Side-chain replacements in a nanobody designed against TonB

Target, energy transducer TonB from Mailhella: MEKAEKGRESEVLAVLLQAVEKHKRYPRQGRRSGAEGTCTLMVQVGGDGRVVSCTLAKVSGRSVLDAAAKRLGEKLVGLDVGSSGALKVLIPVHYRLTDR

Starting nanobody, numbered sequentially along the chain: QVQLVETGGGLVQPGGSLRLSCTASGFNFRSSYMRWVRQAPGKGLEWLSGIFGDGNIATYADSVKGRFTISRDNAKNTLYLQMNSLQPDDTAVYFCAANELYRSGGSIVAGGIEYWGQGTQVTVSS

Here is the predicted structure of the unmutated complex.
Amino acid sequence: MEKAEKGRESEVLAVLLQAVEKHKRYPRQGRRSGAEGTCTLMVQVGGDGRVVSCTLAKVSGRSVLDAAAKRLGEKLVGLDVGSSGALKVLIPVHYRLTDR
Amino acid sequence: QVQLVETGGGLVQPGGSLRLSCTASGFNFRSSYMRWVRQAPGKGLEWLSGIFGDGNIATYADSVKGRFTISRDNAKNTLYLQMNSLQPDDTAVYFCAANELYRSGGSIVAGGIEYWGQGTQVTVSS
């Protein structure tokens, strides 16, 4: 049981982080206004290996960034991440104009 | 104190190769998700590749698949990027970045603390 979970965690994280990087977009309205911050996505993976839900566990406090993070999370729902067990992953999404 | 130091950048001709290194200290390298990111002149940051602590699983952006290979040596706390078939649009500052992974309350936190290097310049020009 535990060894199956260990191997799959790295695979799940790789798929999730690649998907986040692929779909993350700095919203133009946020960039123009100089908005920066960090949102945290809570990704729930079901027992069938698919993302069941992705919600904002922590908002940045800037509505344009929070909306962008929500849209990013919506693109993750249904993604087959290859897990054979349920998993919860917290993913900070940083929106920084100069150091990202 | 955390340090990430990139080396191996330089000037190469189109079609050439370079190998970048990133030496890490001051954090748990073995348990960290390591990444390469680049910034072309006048452009935003572009994620290129990431690799987990055991080195078994690496991911790549479509723009570099097949040309770039990420690897790590946990005994030397060093991350690598082998870059082949370089073209002028690969010209950029290349950054090493790290995210410490940890568990909290049954969850995995996949990017709680993020560290960045200062970058190394790669210029591809005839």

All structures and binding effects described here came from computation, not from measurement.

1. The nanobody mutant Thr59→Leu/Ile108→Asp came out behind the starting design, the initial reference, in the prediction. Thr59 in CDR2 had rested against target Ala14 and Gln18, while Ile108 in CDR3 had touched target Glu9, Leu13 and Leu87 and shared backbone hydrogen bonds with Lys88 and Leu90. The mutant could not be placed reliably. A carboxylate near those leucines and Glu9 was plausibly unfavorable, but the two replacements were not separated.

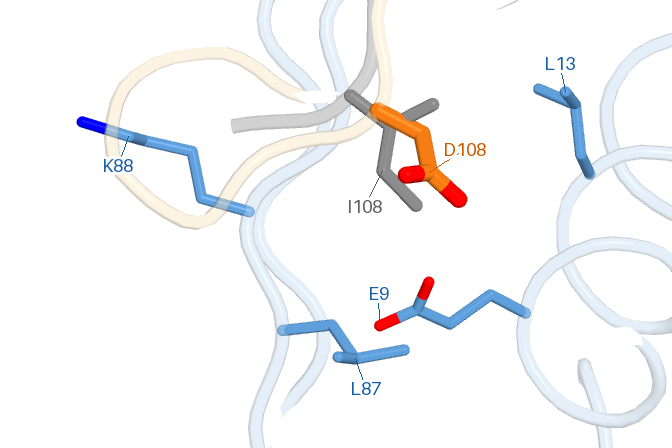
Ile108→Asp, with the old side chain gray, the new one orange, and target Glu9, Leu13, Leu87 and Lys88 blue. Throughout, dashed lines are the polar contacts of just the one model drawn; the text goes by what most predictions agree on, which may be fewer bonds.

2. Val109→Ser fell far behind the reference in the prediction. This CDR3 valine had lain against target Leu90, and with serine no dependable binding geometry emerged. A small hydroxyl side chain probably could not reproduce that hydrophobic contact.

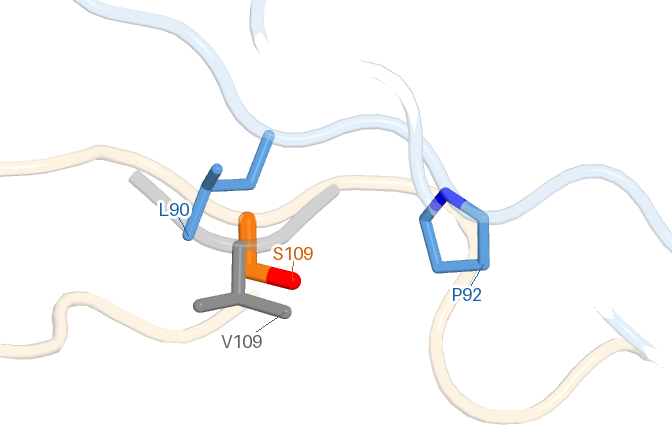
Val109→Ser beside target Leu90 and Pro92.

3. Val109→Gln also came out far behind. Its position on the target was uncertain. Since a longer polar residue fared like a short one, the contact with target Leu90 seemed to need valine's nonpolar surface, its β-branched preference for an extended backbone, or both.

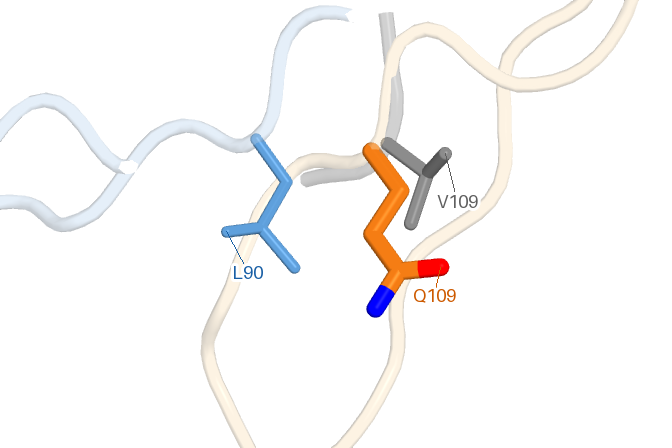
Val109→Gln beside target Leu90.

4. The prediction put Ile108→Val/Gly112→Met behind the reference. Gly112 in CDR3 had made no consistent target contact, and the mutant gave no trustworthy complex. Valine may have filled less of the space by target Leu13 and Leu87, or methionine may have restricted the loop, but neither effect was isolated.

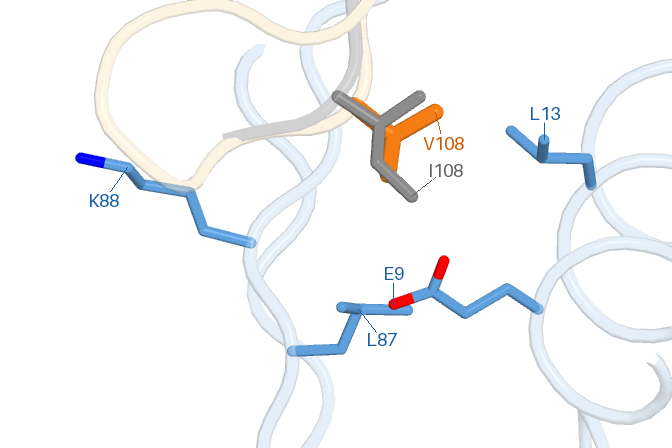
Ile108→Val among target Glu9, Leu13, Leu87 and Lys88.

5. With Phe52→Trp, the nanobody came out behind. The CDR2 phenylalanine had covered Leu13, Ala14 and Leu17 on a target helix. No reliable arrangement was found for tryptophan, whose larger ring was perhaps too bulky for this patch.

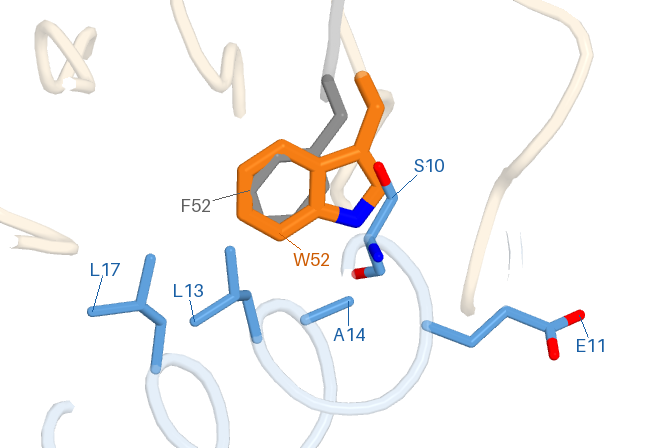
Phe52→Trp facing target Ser10, Glu11, Leu13, Ala14 and Leu17.

6. Ile108→Glu finished far behind in the prediction. The mutant had no well-defined binding mode. Glutamate would have brought a negative charge to where isoleucine met target Leu13, Leu87 and the acidic Glu9, suggesting both a desolvation cost and repulsion.

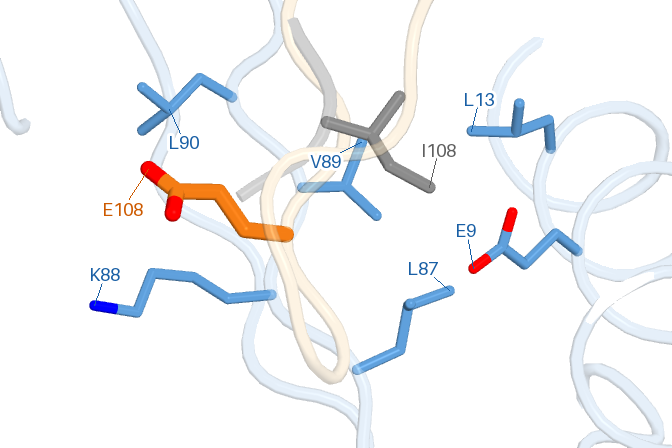
Ile108→Glu laid onto the reference pose, with target Glu9, Leu13 and Leu87 to Leu90.

7. Ala110→Val came out far ahead in the prediction and became the reference. This CDR3 position kept its backbone hydrogen bond with target Leu90 and now also touched Ile91 and Pro92. The branched side chain probably reinforced the strand pairing with hydrophobic contact. Elsewhere, nanobody Leu45 reached target Thr98 and nanobody Glu114 reached target His94, while in CDR2 Ile57 parted from target Ala14 and Thr59 from target Gln18.

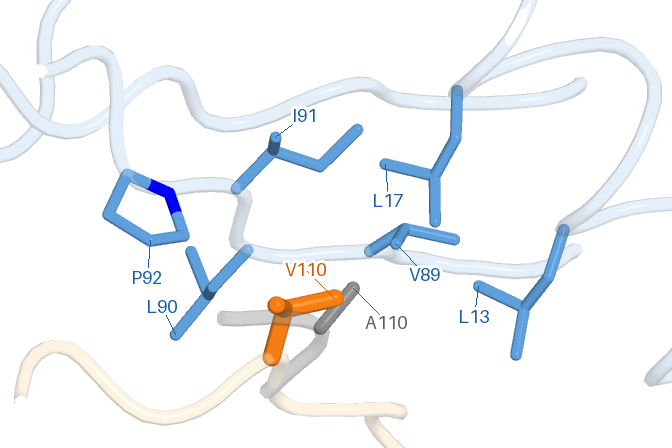
Ala110→Val with target Leu13, Leu17 and Val89 to Pro92.

8. Phe52→Tyr/Thr59→Arg came out about level with the new reference and was not retained. Tyrosine met target Ser10 and Leu13, giving up Ala14 and Leu17, and arginine touched target Gln18 instead of Ala14. Nanobody Leu101 gained contact with target Leu13, but nanobody Ile57 left target Ser10 and the backbone of nanobody Tyr60 lost its hydrogen bond to target Gln18. Gains and losses may have cancelled.

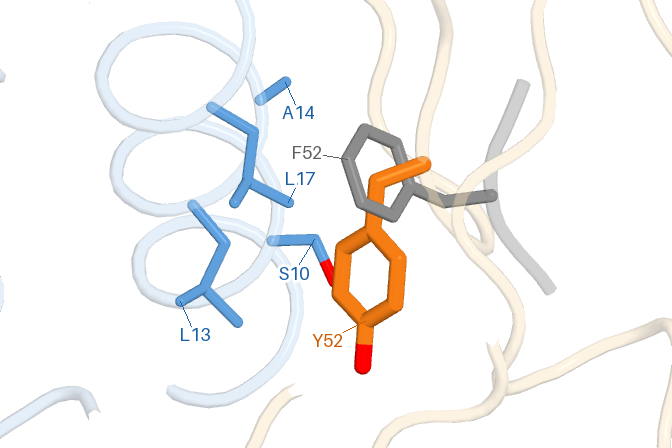
Phe52→Tyr facing target Ser10, Leu13, Ala14 and Leu17.

9. Ser107→Ile moved ahead in the prediction and was carried forward. Serine at this CDR3 position had touched only target Lys88, whereas isoleucine spanned Lys88, Val89 and Leu90. A nonpolar, β-branched residue likely suited the extended segment along the target strand. Nanobody Thr59 also regained target Gln18, nanobody Glu114 formed a hydrogen bond to target His94, and framework Trp116 met target Arg96.

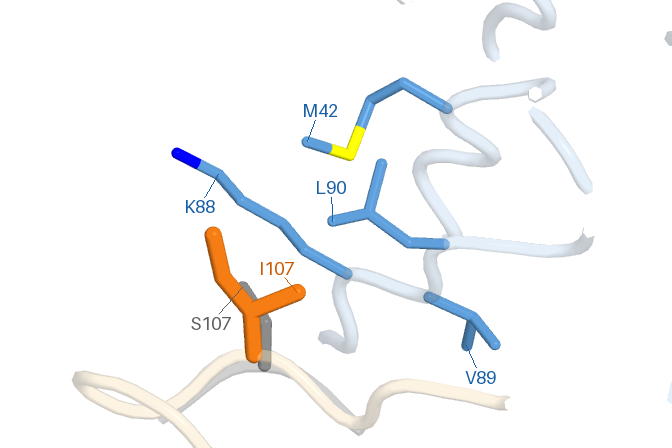
Ser107→Ile with target Met42, Lys88, Val89 and Leu90.

10. Gly106→Pro left the prediction essentially unchanged, and the reference stood. Both residues merely grazed target Lys88, although nanobody Ile108 lost contact with target Leu87 in the mutant. This peripheral CDR3 position apparently tolerated a stiffer backbone without profiting from it.

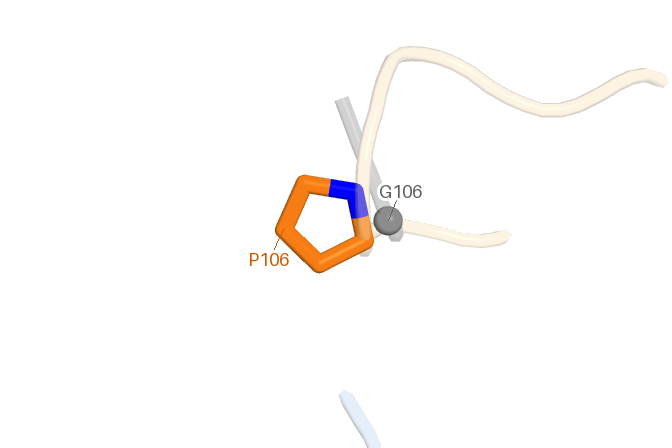
Gly106→Pro, with no target residue near enough to be drawn.

11. The mutant Phe52→Ile/Leu101→Val came out ahead and became the reference. Ile52 held target Leu13 and Ala14 but no longer reached Leu17. In CDR3, Val101 settled against target Leu13, whereas leucine had lacked a steady partner. Nanobody Val110 also gained that contact, while nanobody Glu114 lost its hydrogen bond to target His94. Smaller aliphatic residues may have fitted more closely around Leu13, though neither replacement could be credited alone.

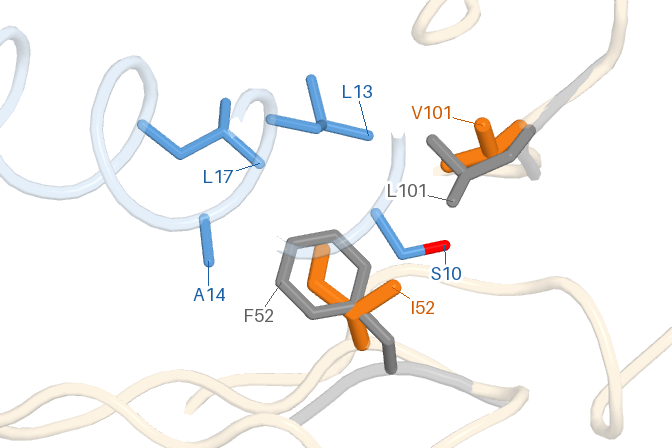
Phe52→Ile/Leu101→Val with target Ser10, Leu13, Ala14 and Leu17.

12. Glu114→Tyr ran about even with the reference and was not kept. The CDR3 glutamate had touched target His94 and formed a salt bridge with Arg96. Tyrosine instead lay against target Pro92 and His94 and hydrogen-bonded to their backbone. Target His94 gained contact with nanobody Trp116 but lost its hydrogen bond with nanobody Asn99. The new interactions seemed to offset those surrendered.

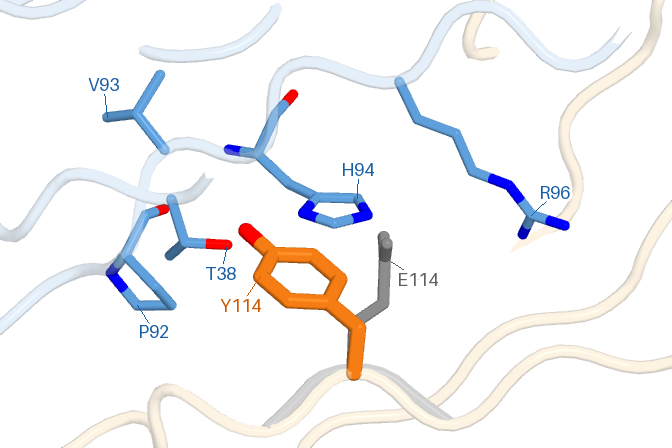
Glu114→Tyr with target Thr38, Pro92, Val93, His94 and Arg96.

13. Glu114→Val probably came out behind, so glutamate stayed. Valine still touched target His94, but the salt bridge to target Arg96 disappeared, as did the hydrogen bond from nanobody Asn99 to His94. Unlike tyrosine, valine offered no polar interaction in exchange, which could explain the apparent deficit.

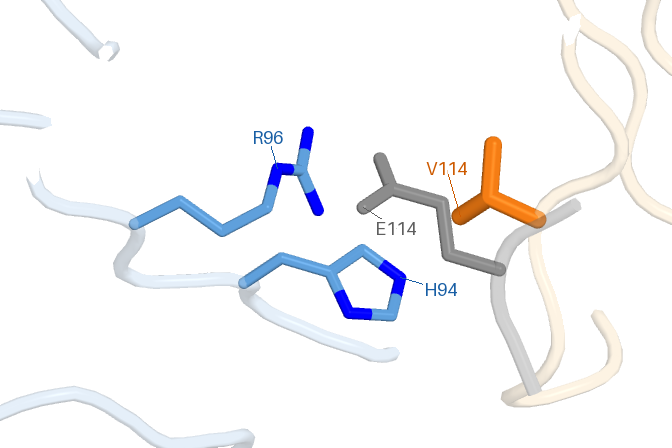
Glu114→Val beside target His94 and Arg96.

14. In the prediction, Thr59→His fell behind the reference. Threonine had contacted target Ala14 and Gln18, whereas histidine contacted Leu17 and Gln18. The ring may have matched this part of the helix less well than the compact threonine.

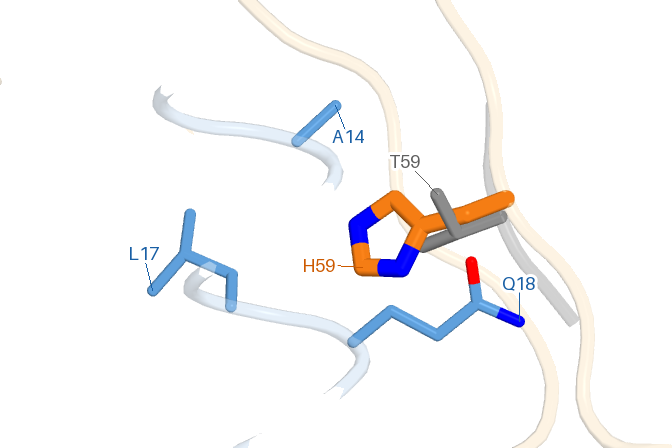
Thr59→His facing target Ala14, Leu17 and Gln18.

15. Gly111→Ile came out far behind. The CDR3 glycine had only brushed target Pro92, while isoleucine contacted target Leu17, Leu90, Ile91 and Pro92 and made a backbone hydrogen bond with Leu90. Framework Arg35 also gained a salt bridge to target Glu21. However, nanobody Asn99 and Val101 lost target His94 and Leu13, respectively, and nanobody Ile107 exchanged its packing against target Lys88 for a backbone hydrogen bond. The added bulk may have forced the loop out of its preferred fit.

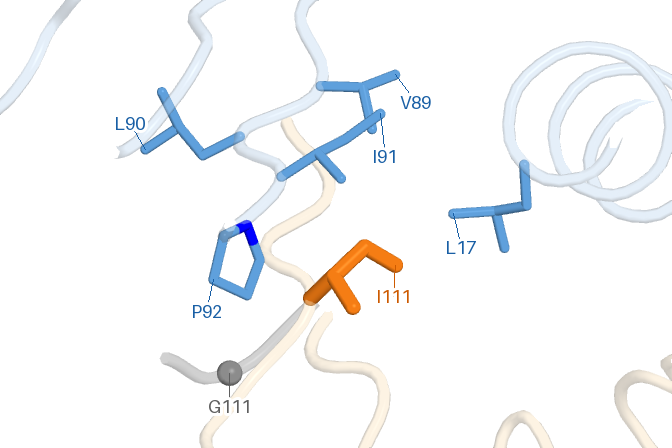
Gly111→Ile with target Leu17 and Val89 to Pro92.

16. Val110→Phe ended behind in the prediction. Phenylalanine preserved valine's contacts with target Leu13 and Pro92 and its backbone bond to Leu90, and added Leu17, Val89 and Ile91. Yet nanobody Val101 lost target Leu13. The ring perhaps crowded a space that alanine had underfilled.

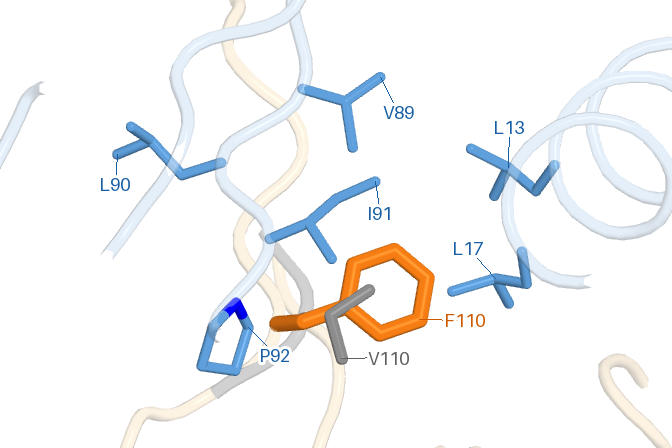
Val110→Phe with target Leu13, Leu17 and Val89 to Pro92.

17. Thr59→Ala came out behind the reference. Alanine still touched target Gln18 but no longer reached Ala14. Histidine had lost the same contact, suggesting that it was useful, although arginine had given it up without a net penalty when paired with Phe52→Tyr.

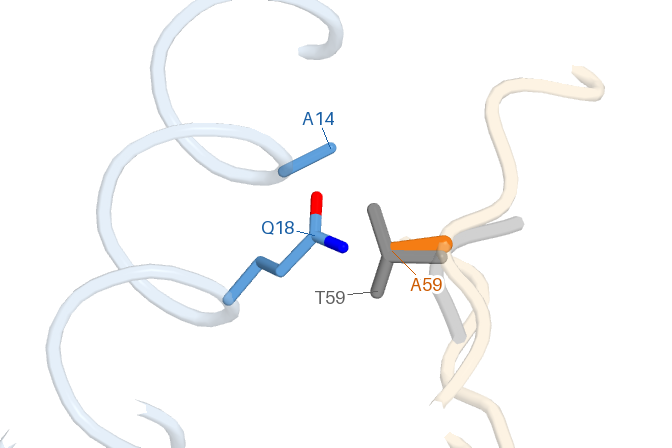
Thr59→Ala facing target Ala14 and Gln18.

The best design overall carried Phe52→Ile/Leu101→Val/Ser107→Ile/Ala110→Val and came out far ahead of the start, with a confidently predicted interface. Its sequence was: QVQLVETGGGLVQPGGSLRLSCTASGFNFRSSYMRWVRQAPGKGLEWLSGIIGDGNIATYADSVKGRFTISRDNAKNTLYLQMNSLQPDDTAVYFCAANEVYRSGGIIVVGGIEYWGQGTQVTVSS

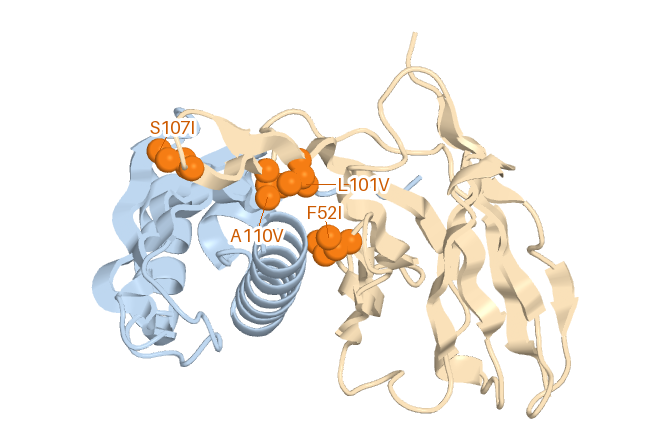
The final complex, with the target pale blue, the nanobody pale orange and side chains differing from the start as orange spheres.

The predictions favored a binder whose CDR3 backbone paired with target Lys88 and Leu90 and carried nonpolar, β-branched side chains at Ile107, Ile108, Val109 and Val110. Valine at 110 gave the largest gain, outperforming both alanine and phenylalanine. Against the target helix, they favored the aliphatic pair Ile52 and Val101 around target Leu13, and Thr59 across target Ala14 and Gln18. Binder position 114 accepted glutamate or tyrosine, each making polar contacts near target His94. The replacements to avoid in the binder were acidic residues at 108, polar residues at 109, tryptophan at 52, histidine or alanine at 59, and bulk in place of Gly111. At 110 and 111, touching more of the target did not in itself improve predicted binding.